# Side-chain replacements in a minibinder against a DUF1822 protein

A lone tryptophan marked the binding site on the target, a bacterial DUF1822 domain-containing protein. The site combined hydrophobic and charged helical residues with strands bearing tyrosines. All complexes described here were modelled, and all binding outcomes were predicted from them rather than measured.

Target sequence: MKPKFATLEAWQRAEILMQPAFIRVIDNLRKQLDQSSWKGTYRDVPVWKDDTPEAVKATVTQLQEQLQTAPPDQAAEIQQTLSQLPSPHPGYELCLEQDDRQVTIDLWELCYKVCFNQQDDSQPVEVDLSLFDETGDVDWNRLDDKTKQLVEQIFATLPSGIE

Starting binder, 63 residues: SFEDRWKLWEKRFKDLYKSVKFAKKLRKNASDGSTSSEFIEKLFEAFNELWEEGKALFKELFQ

Co-folded model of the target and the binder:
């Protein structure tokens, strides 16, 4: 689900930051997990538009699974059918486990927290312009510093709290 | 070693991402598609392949 932007320029700046932010999120999460008693599992989780019927989701999912093992004739037929149906967006989760506790982190949502200054659904988002250097390129050091701070805050607030 | 593979992949991403960002800017400025060269399309393909390699590494980082 994409955030709303006030301008095309803001959207373009956000697009520049998202993959770099994902890389920094992944690396910082790994480092925090290595120092913790939590175990993490990385999962692909498709993201559907809000109004997608459950029957449609089930049909698309089943066809995508069938496509993985389909012979060429069947694969072409399955792909034709899929082209006429809604497709989910890629989503990713990190599921943290400790004893009986589970916490799930939506990785794109965390990237939004890194890249944007506000996450009020009723307002357009503002890109954190401090994440760009003087030439308009990604400032990888500032990006990593902000990402590290946010990830550390997440682990500090986990249930049982002592790390 | 995995750490060496991660660092190498990250460097490759940073280097290629500058080229991709520049190529996207060129494509946008030409709005009529006149800069959709074979070189630019191969650059986007290489970037997509690099990102797919990265996603496999993301899974290895946790498992």
């Amino acid at each position: 689900m994409k955030p709303k932007f006030a301008t095309l320029e803001a959207w373009q700046r956000a697009e520049i930051l998202m993959q770099p932010a994902f890389i920094r999120v992944i690396d910082n999460l790994r480092k925090q997990l290595d120092q913790s008693s939590w175990k993490g599992t990385y999962r692909d989780v498709p993201v559907w538009k809000d109004d997608t019927p459950e029957a449609v989701k089930a049909t698309v999912t089943q066809l995508q699974e069938q496509l993985q093992t389909a012979p060429p004739d069947q694969a072409a037929e399955i792909q034709q059918t899929l082209s006429q149906l809604p497709s989910p967006h890629p989503g990713y989760e990190l599921c943290l486990e400790q004893d009986d506790r589970q916490v799930t982190i939506d990785l794109w949502e965390l990237c939004y927290k890194v890249c944007f200054n506000q996450q009020d659904d009723s307002q357009p988002v503002e890109v954190d312009l401090s994440l760009f250097d003087e030439t308009g390129d990604v400032d990888w050091n500032r990006l990593d510093d902000k990402t590290k701070q946010l990830v550390e805050q997440i682990f500090a607030t986990l249930p049982s709290g002592i790390e | 070693s995995f750490e060496d593979r991660w660092k190498l992949w990250e460097k490759r991403f940073k280097d290629l991402y500058k080229s991709v960002k520049f190529a996207k800017k060129l494509r946008k400025n030409a709005s009529d598609g006149s800069t959709s060269s074979e070189f630019i399309e191969k650059l986007f393909e290489a970037f997509n392949e690099l990102w797919e390699e990265g996603k496999a590494l993301f899974k290895e980082l946790f498992q």

In the binder's first helix, W6, W9, E10 and F13 gathered around target I23, while F13 and K14 met the tryptophan, target W140. In its second helix, F58, K59 and F62 lay against target Y42. Each variant was made from the best design so far.

## K21N

In a word, the prediction for K21N was better. Binder K21 had rested on target I16 and formed a salt bridge with target D137, whereas asparagine only grazed I16. Binder K55 also eased away from target Y92. These losses did not explain the improvement. K21N was carried forward.

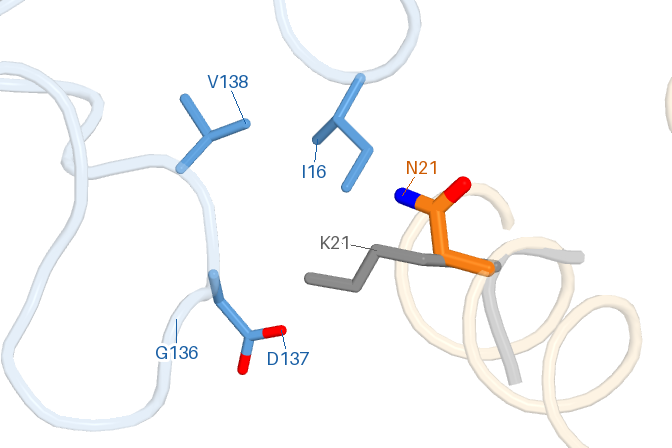
K21N beside target I16 and D137, with the old side chain gray, the new one orange and target residues blue. In every panel, a dashed line is a polar contact in that particular model; some don't hold up in repeat predictions, and the text doesn't count them.

## E10L and F62M

With E10L and F62M applied, predicted binding went down. Leucine gave up the glutamate's salt bridge to target R24 and shifted from target I23 to W140. Methionine kept target Y42 and L94 but lost I26, L29, R30 and L33. Either the missing charge pair or the reduced packing could have been responsible.

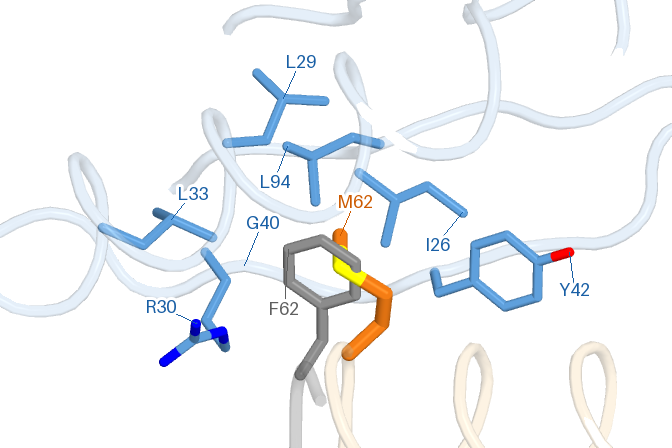
F62M among target I26, R30, L33, Y42 and L94.

## K14R

The K14R variant was expected to bind about on par with the best design so far. Arginine lay against target W140 as lysine had, but brought its positive charge near target R24. Both side chains suit an aromatic face, and the replacement was not adopted here.

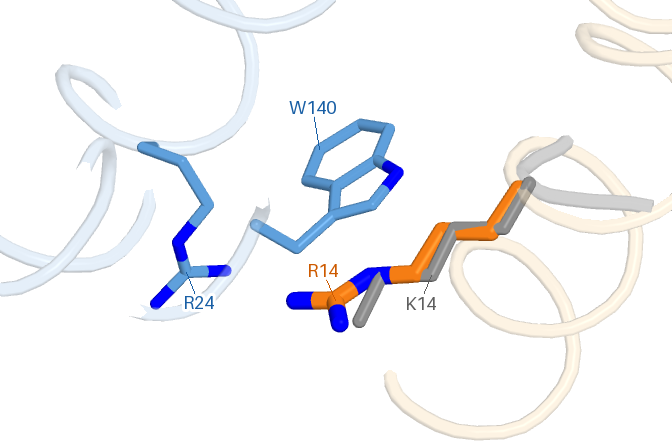
K14R beside target R24 and W140.

## F58W and F62W

By the model's reckoning, F58W with F62W made a weaker binder. Binder W58 lost contact with target Y42. Binder W62 kept the phenylalanine's partners, adding target T41 and a hydrogen bond between its backbone and that of target Y42. The larger rings may have fitted poorly despite these additions.

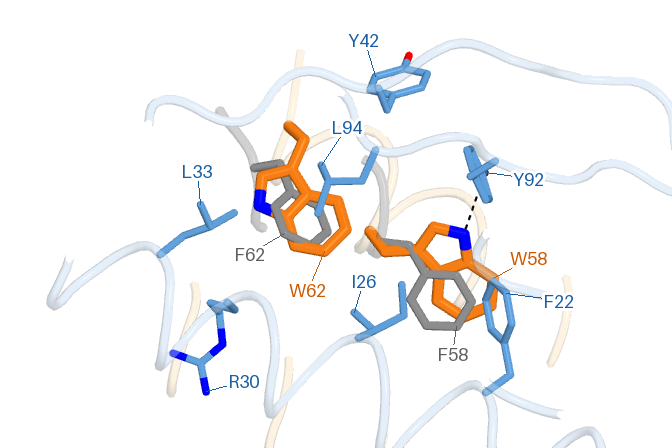
F58W and F62W against target F22, I26, R30 and Y42.

## K28P and F62Y

The variant carrying K28P and F62Y was predicted to bind less avidly. Binder K28 had only brushed target Q12, and proline made no lasting contact. Tyrosine left target I26 and L29 for G40 and T41, gaining a backbone hydrogen bond with target Y42. Proline may have strained the first helix, or the shifted ring may have packed less well.

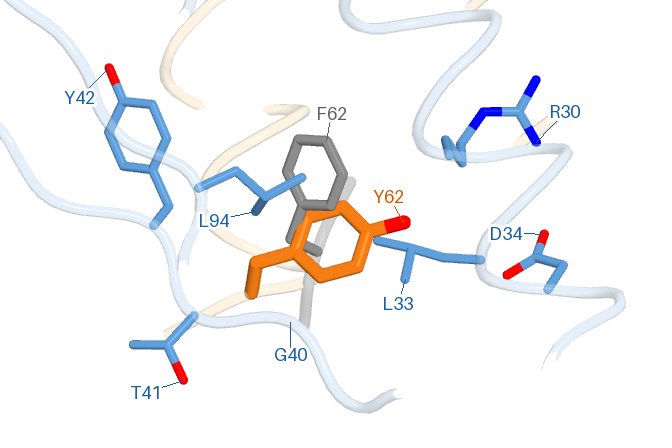
F62Y near target L33, G40, T41 and Y42.

## E3Q and F13N

Predicted binding after E3Q and F13N was far weaker. Binder E3 had paired with target R30, and binder F13 had covered target P20, I23 and W140. The variant could not be placed reliably, so its contacts were unknown. Losing a charge and a central aromatic ring together plausibly undermined the interface.

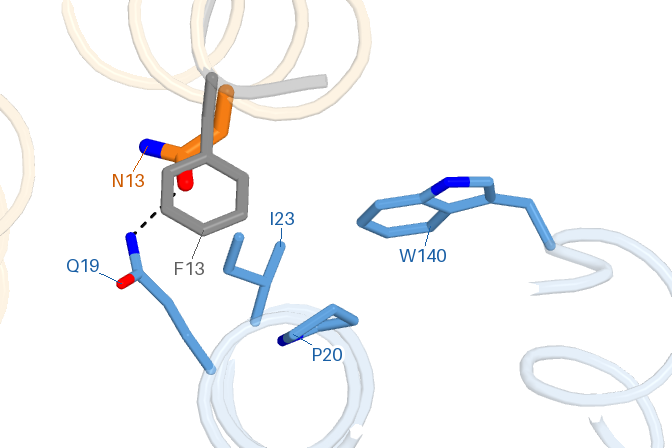
F13N with target Q19, P20, I23 and W140.

## W6R and Y17W

In short, the forecast for W6R with Y17W was much worse. Binder W6 had leaned on target I23 and hydrogen-bonded to target D27. Arginine formed a salt bridge with D27, but left I23 and approached the positive target residues R24 and R30. Binder W17 kept the tyrosine's contacts and added target Q19. The chemistry cast more suspicion on W6R, although neither replacement was tested alone.

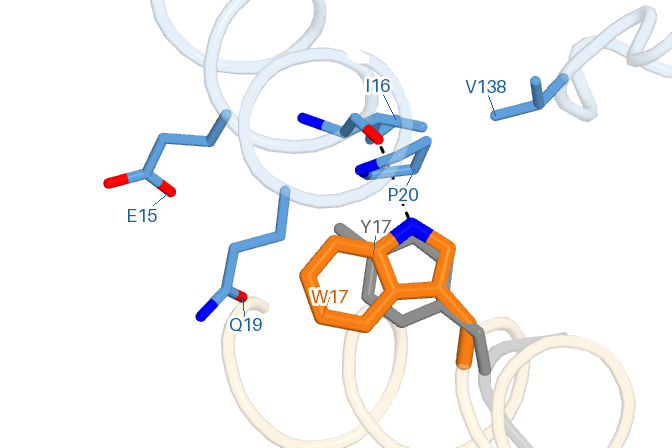
Y17W beside target I16, Q19 and P20.

## F22D

When F22D was applied to the binder, computed binding fell. This first-helix phenylalanine had made no persistent target contact, but aspartate sat near the negative target D137. Binder K25 gained a salt bridge to D137, while binder F58 lost target I26. Repulsion or disturbed packing within the binder may have outweighed the new pair.

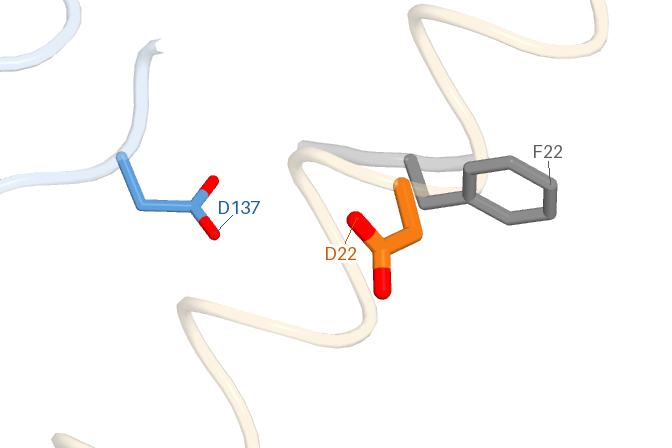
Binder replacement F22D near target D137.

## F13Y

The F13Y variant was expected to bind more weakly than the best design so far. Tyrosine kept target I23 and W140 and hydrogen-bonded to target Q19, but lost target P20. Binder F47 also lost its contact with Q19. The hydroxyl apparently cost more in packing than its hydrogen bond returned.

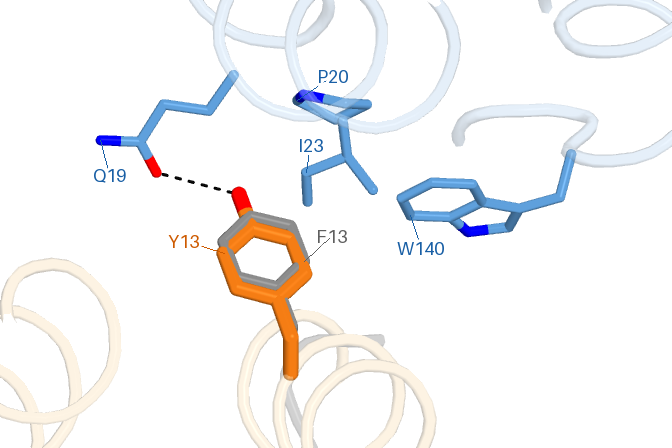
F13Y among target Q19, P20, I23 and W140.

## K14R and L61M

By the model's reckoning, K14R with L61M made a stronger binder. Binder L61 had touched only target R30, whereas the longer, flexible methionine also reached target I26. Binder R14 again lay on target W140, near target R24. Binder F2 and E10 gained packing against target R30 and R24, respectively, while binder W51 lost target F22.

Because K14R alone had been neutral, the gain probably came from L61M, by itself or in concert with the arginine. Both replacements were carried forward alongside K21N.

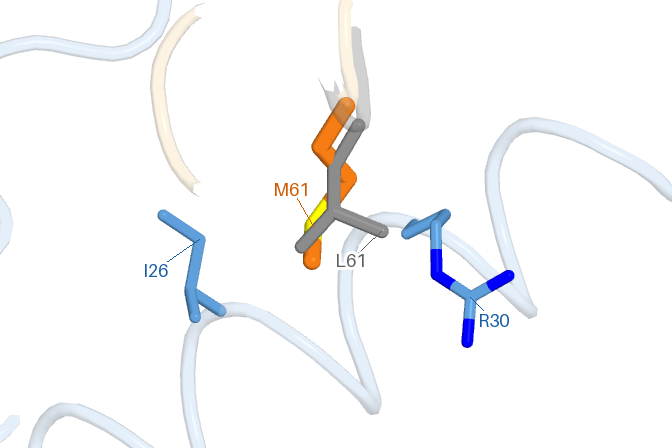
L61M against target I26 and R30.

## F13Y and F58I

The F13Y and F58I variant was predicted to bind less avidly than the best design so far. Tyrosine again traded target P20 for a hydrogen bond to target Q19, and binder F47 and F2 lost their contacts. Isoleucine retained target F22, I26 and Y42. F13Y had already been unfavorable alone, so the effect of F58I remained unclear.

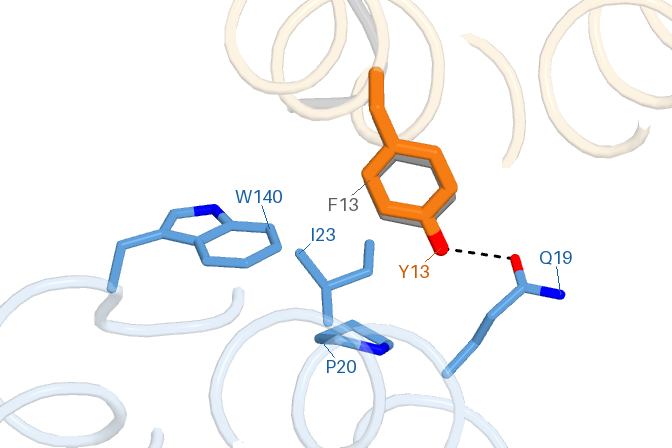
F13Y beside target Q19, P20, I23 and W140.

## K55M and K59R

Modelled binding after K55M and K59R was weaker. Methionine settled against target F22 and Y92, where lysine had only skimmed Y92. Arginine stayed on target Y42 but lost the salt bridge to target D44. Binder W51 and F58 gained packing, while binder F62 lost target I26. The added hydrophobic contact seemingly failed to offset these losses.

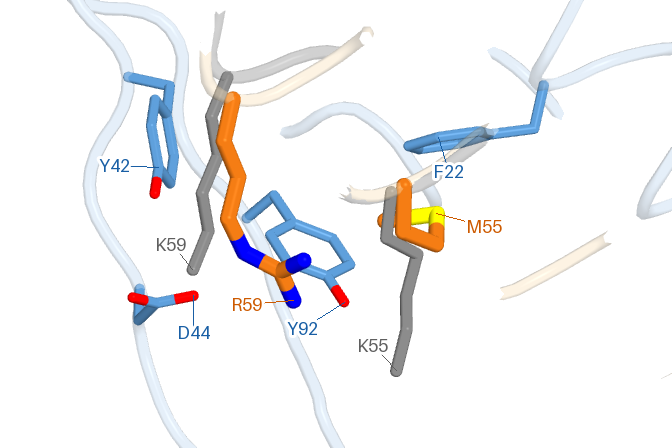
K55M and K59R with target F22, Y42, D44 and Y92.

## F2Y and F47K

Put briefly, the prediction for F2Y with F47K was far worse. Binder Y2 lost the phenylalanine's hold on target R30, and binder K47 replaced packing against target Q19 with a hydrogen bond. Binder F13 slipped from target P20 and W140 toward Q19. A charge in place of an aromatic ring may have unsettled this region, although the replacements were not separated.

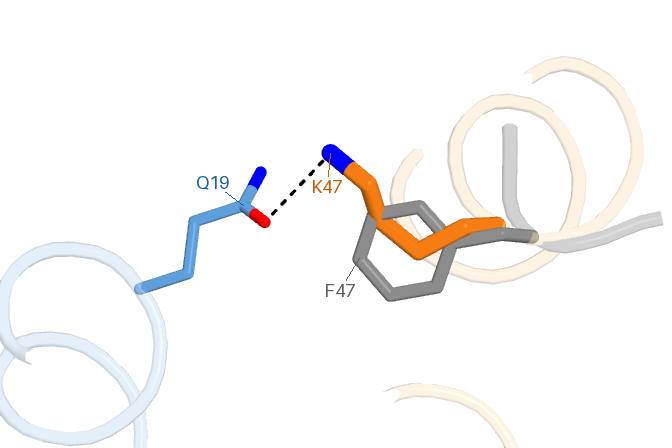
F47K beside target Q19.

## L8A

With L8A applied, predicted binding stayed about flat. Neither side chain at this first-helix position engaged the target steadily, which probably explained the tolerance. Binder W51 regained target F22 without evident benefit, and L8A was not kept.

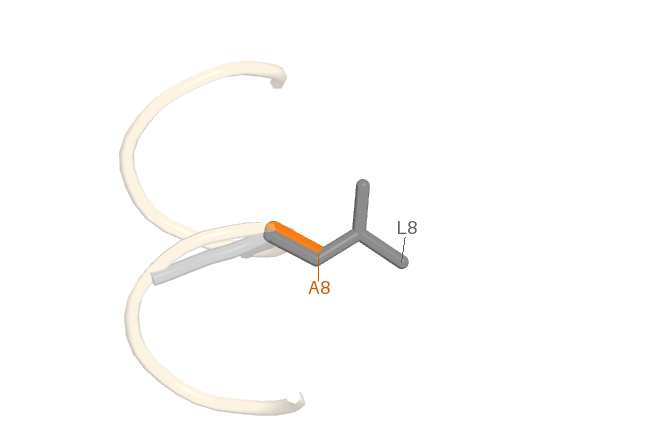
L8A, with no target residue close enough to be drawn.

## K59I and F62V

The K59I and F62V variant was expected to bind far more weakly. Binder K59 had paired with target D44, and binder F62 had nestled among target I26, R30, L33, Y42 and L94. No dependable arrangement of the new complex emerged. Isoleucine could not supply the charge, and valine was presumably too short to replace the ring.

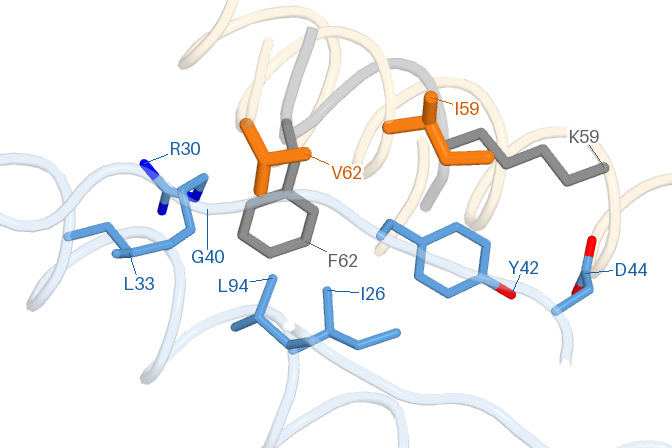
K59I and F62V with target I26, L33, Y42, D44 and L94.

## K55Y

By the model's reckoning, K55Y made a much weaker binder. Where lysine had scarcely reached target Y92, tyrosine pressed against it and hydrogen-bonded to target Y42 and D44. Binder W51 regained target F22, and binder F2 lost target R30. The contacts did not account for so large a decline.

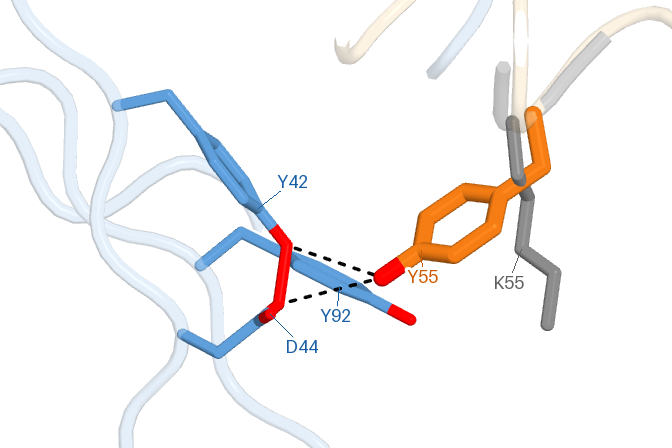
K55Y among target Y42, D44 and Y92.

## R14I

The R14I variant was predicted to bind less avidly. Isoleucine still touched target W140 and removed the like charge near target R24, but binder F2 lost target R30 and binder E10 lost target I23. Since lysine and arginine had performed alike, this position appeared to prefer a long cationic side chain, perhaps for a cation–π interaction with W140.

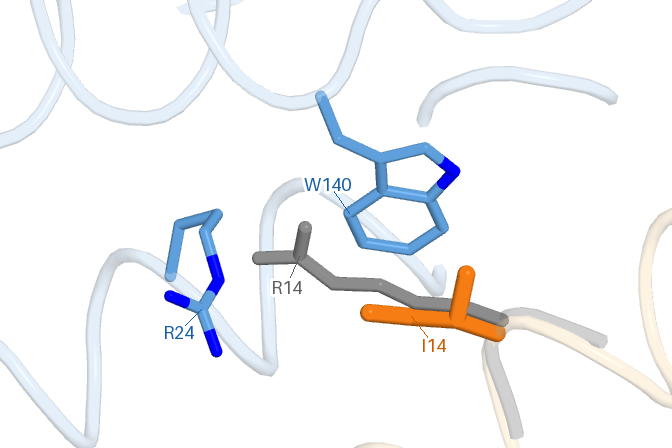
R14I beside target R24 and W140.

## The final design

The best design overall carried K14R, K21N and L61M. Its interface was modelled with confidence, and its predicted binding was far better than that of the starting design.

Final sequence: SFEDRWKLWEKRFRDLYKSVNFAKKLRKNASDGSTSSEFIEKLFEAFNELWEEGKALFKEMFQ

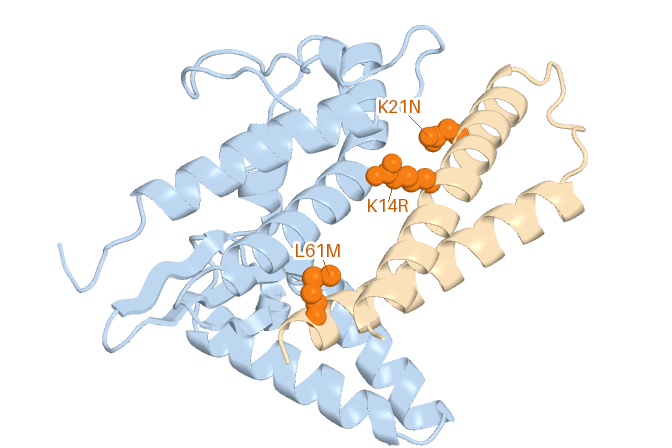
The whole final complex, with the target pale blue, the binder pale orange and the side chains from K14R, K21N and L61M as orange spheres.

## What this target wanted from a binder

The predictions favored a hydrophobic, largely aromatic face bordered by charge pairs. On the binder's first helix, W6, W9 and F13 surrounded target I23, and Y17 covered target I16 and P20. Position 13 did better with phenylalanine than tyrosine, position 14 suited lysine or arginine against target W140, and position 21 preferred asparagine to lysine.

On the second helix, binder F47 and W51 lay against target Q19, while binder F58, M61 and F62 enclosed target I26. Every variant that replaced F62 fared worse, although each carried a second replacement. Binder E3, E10 and K59 complemented target R30, R24 and D44, respectively.

The predictions argued against binder aspartate at 22, tyrosine at 55 and isoleucine at 14, and against combinations that made interface aromatics small or charged. Added hydrogen bonds and salt bridges were no guarantee of improvement, and preserving the existing nonpolar fit appeared to matter more.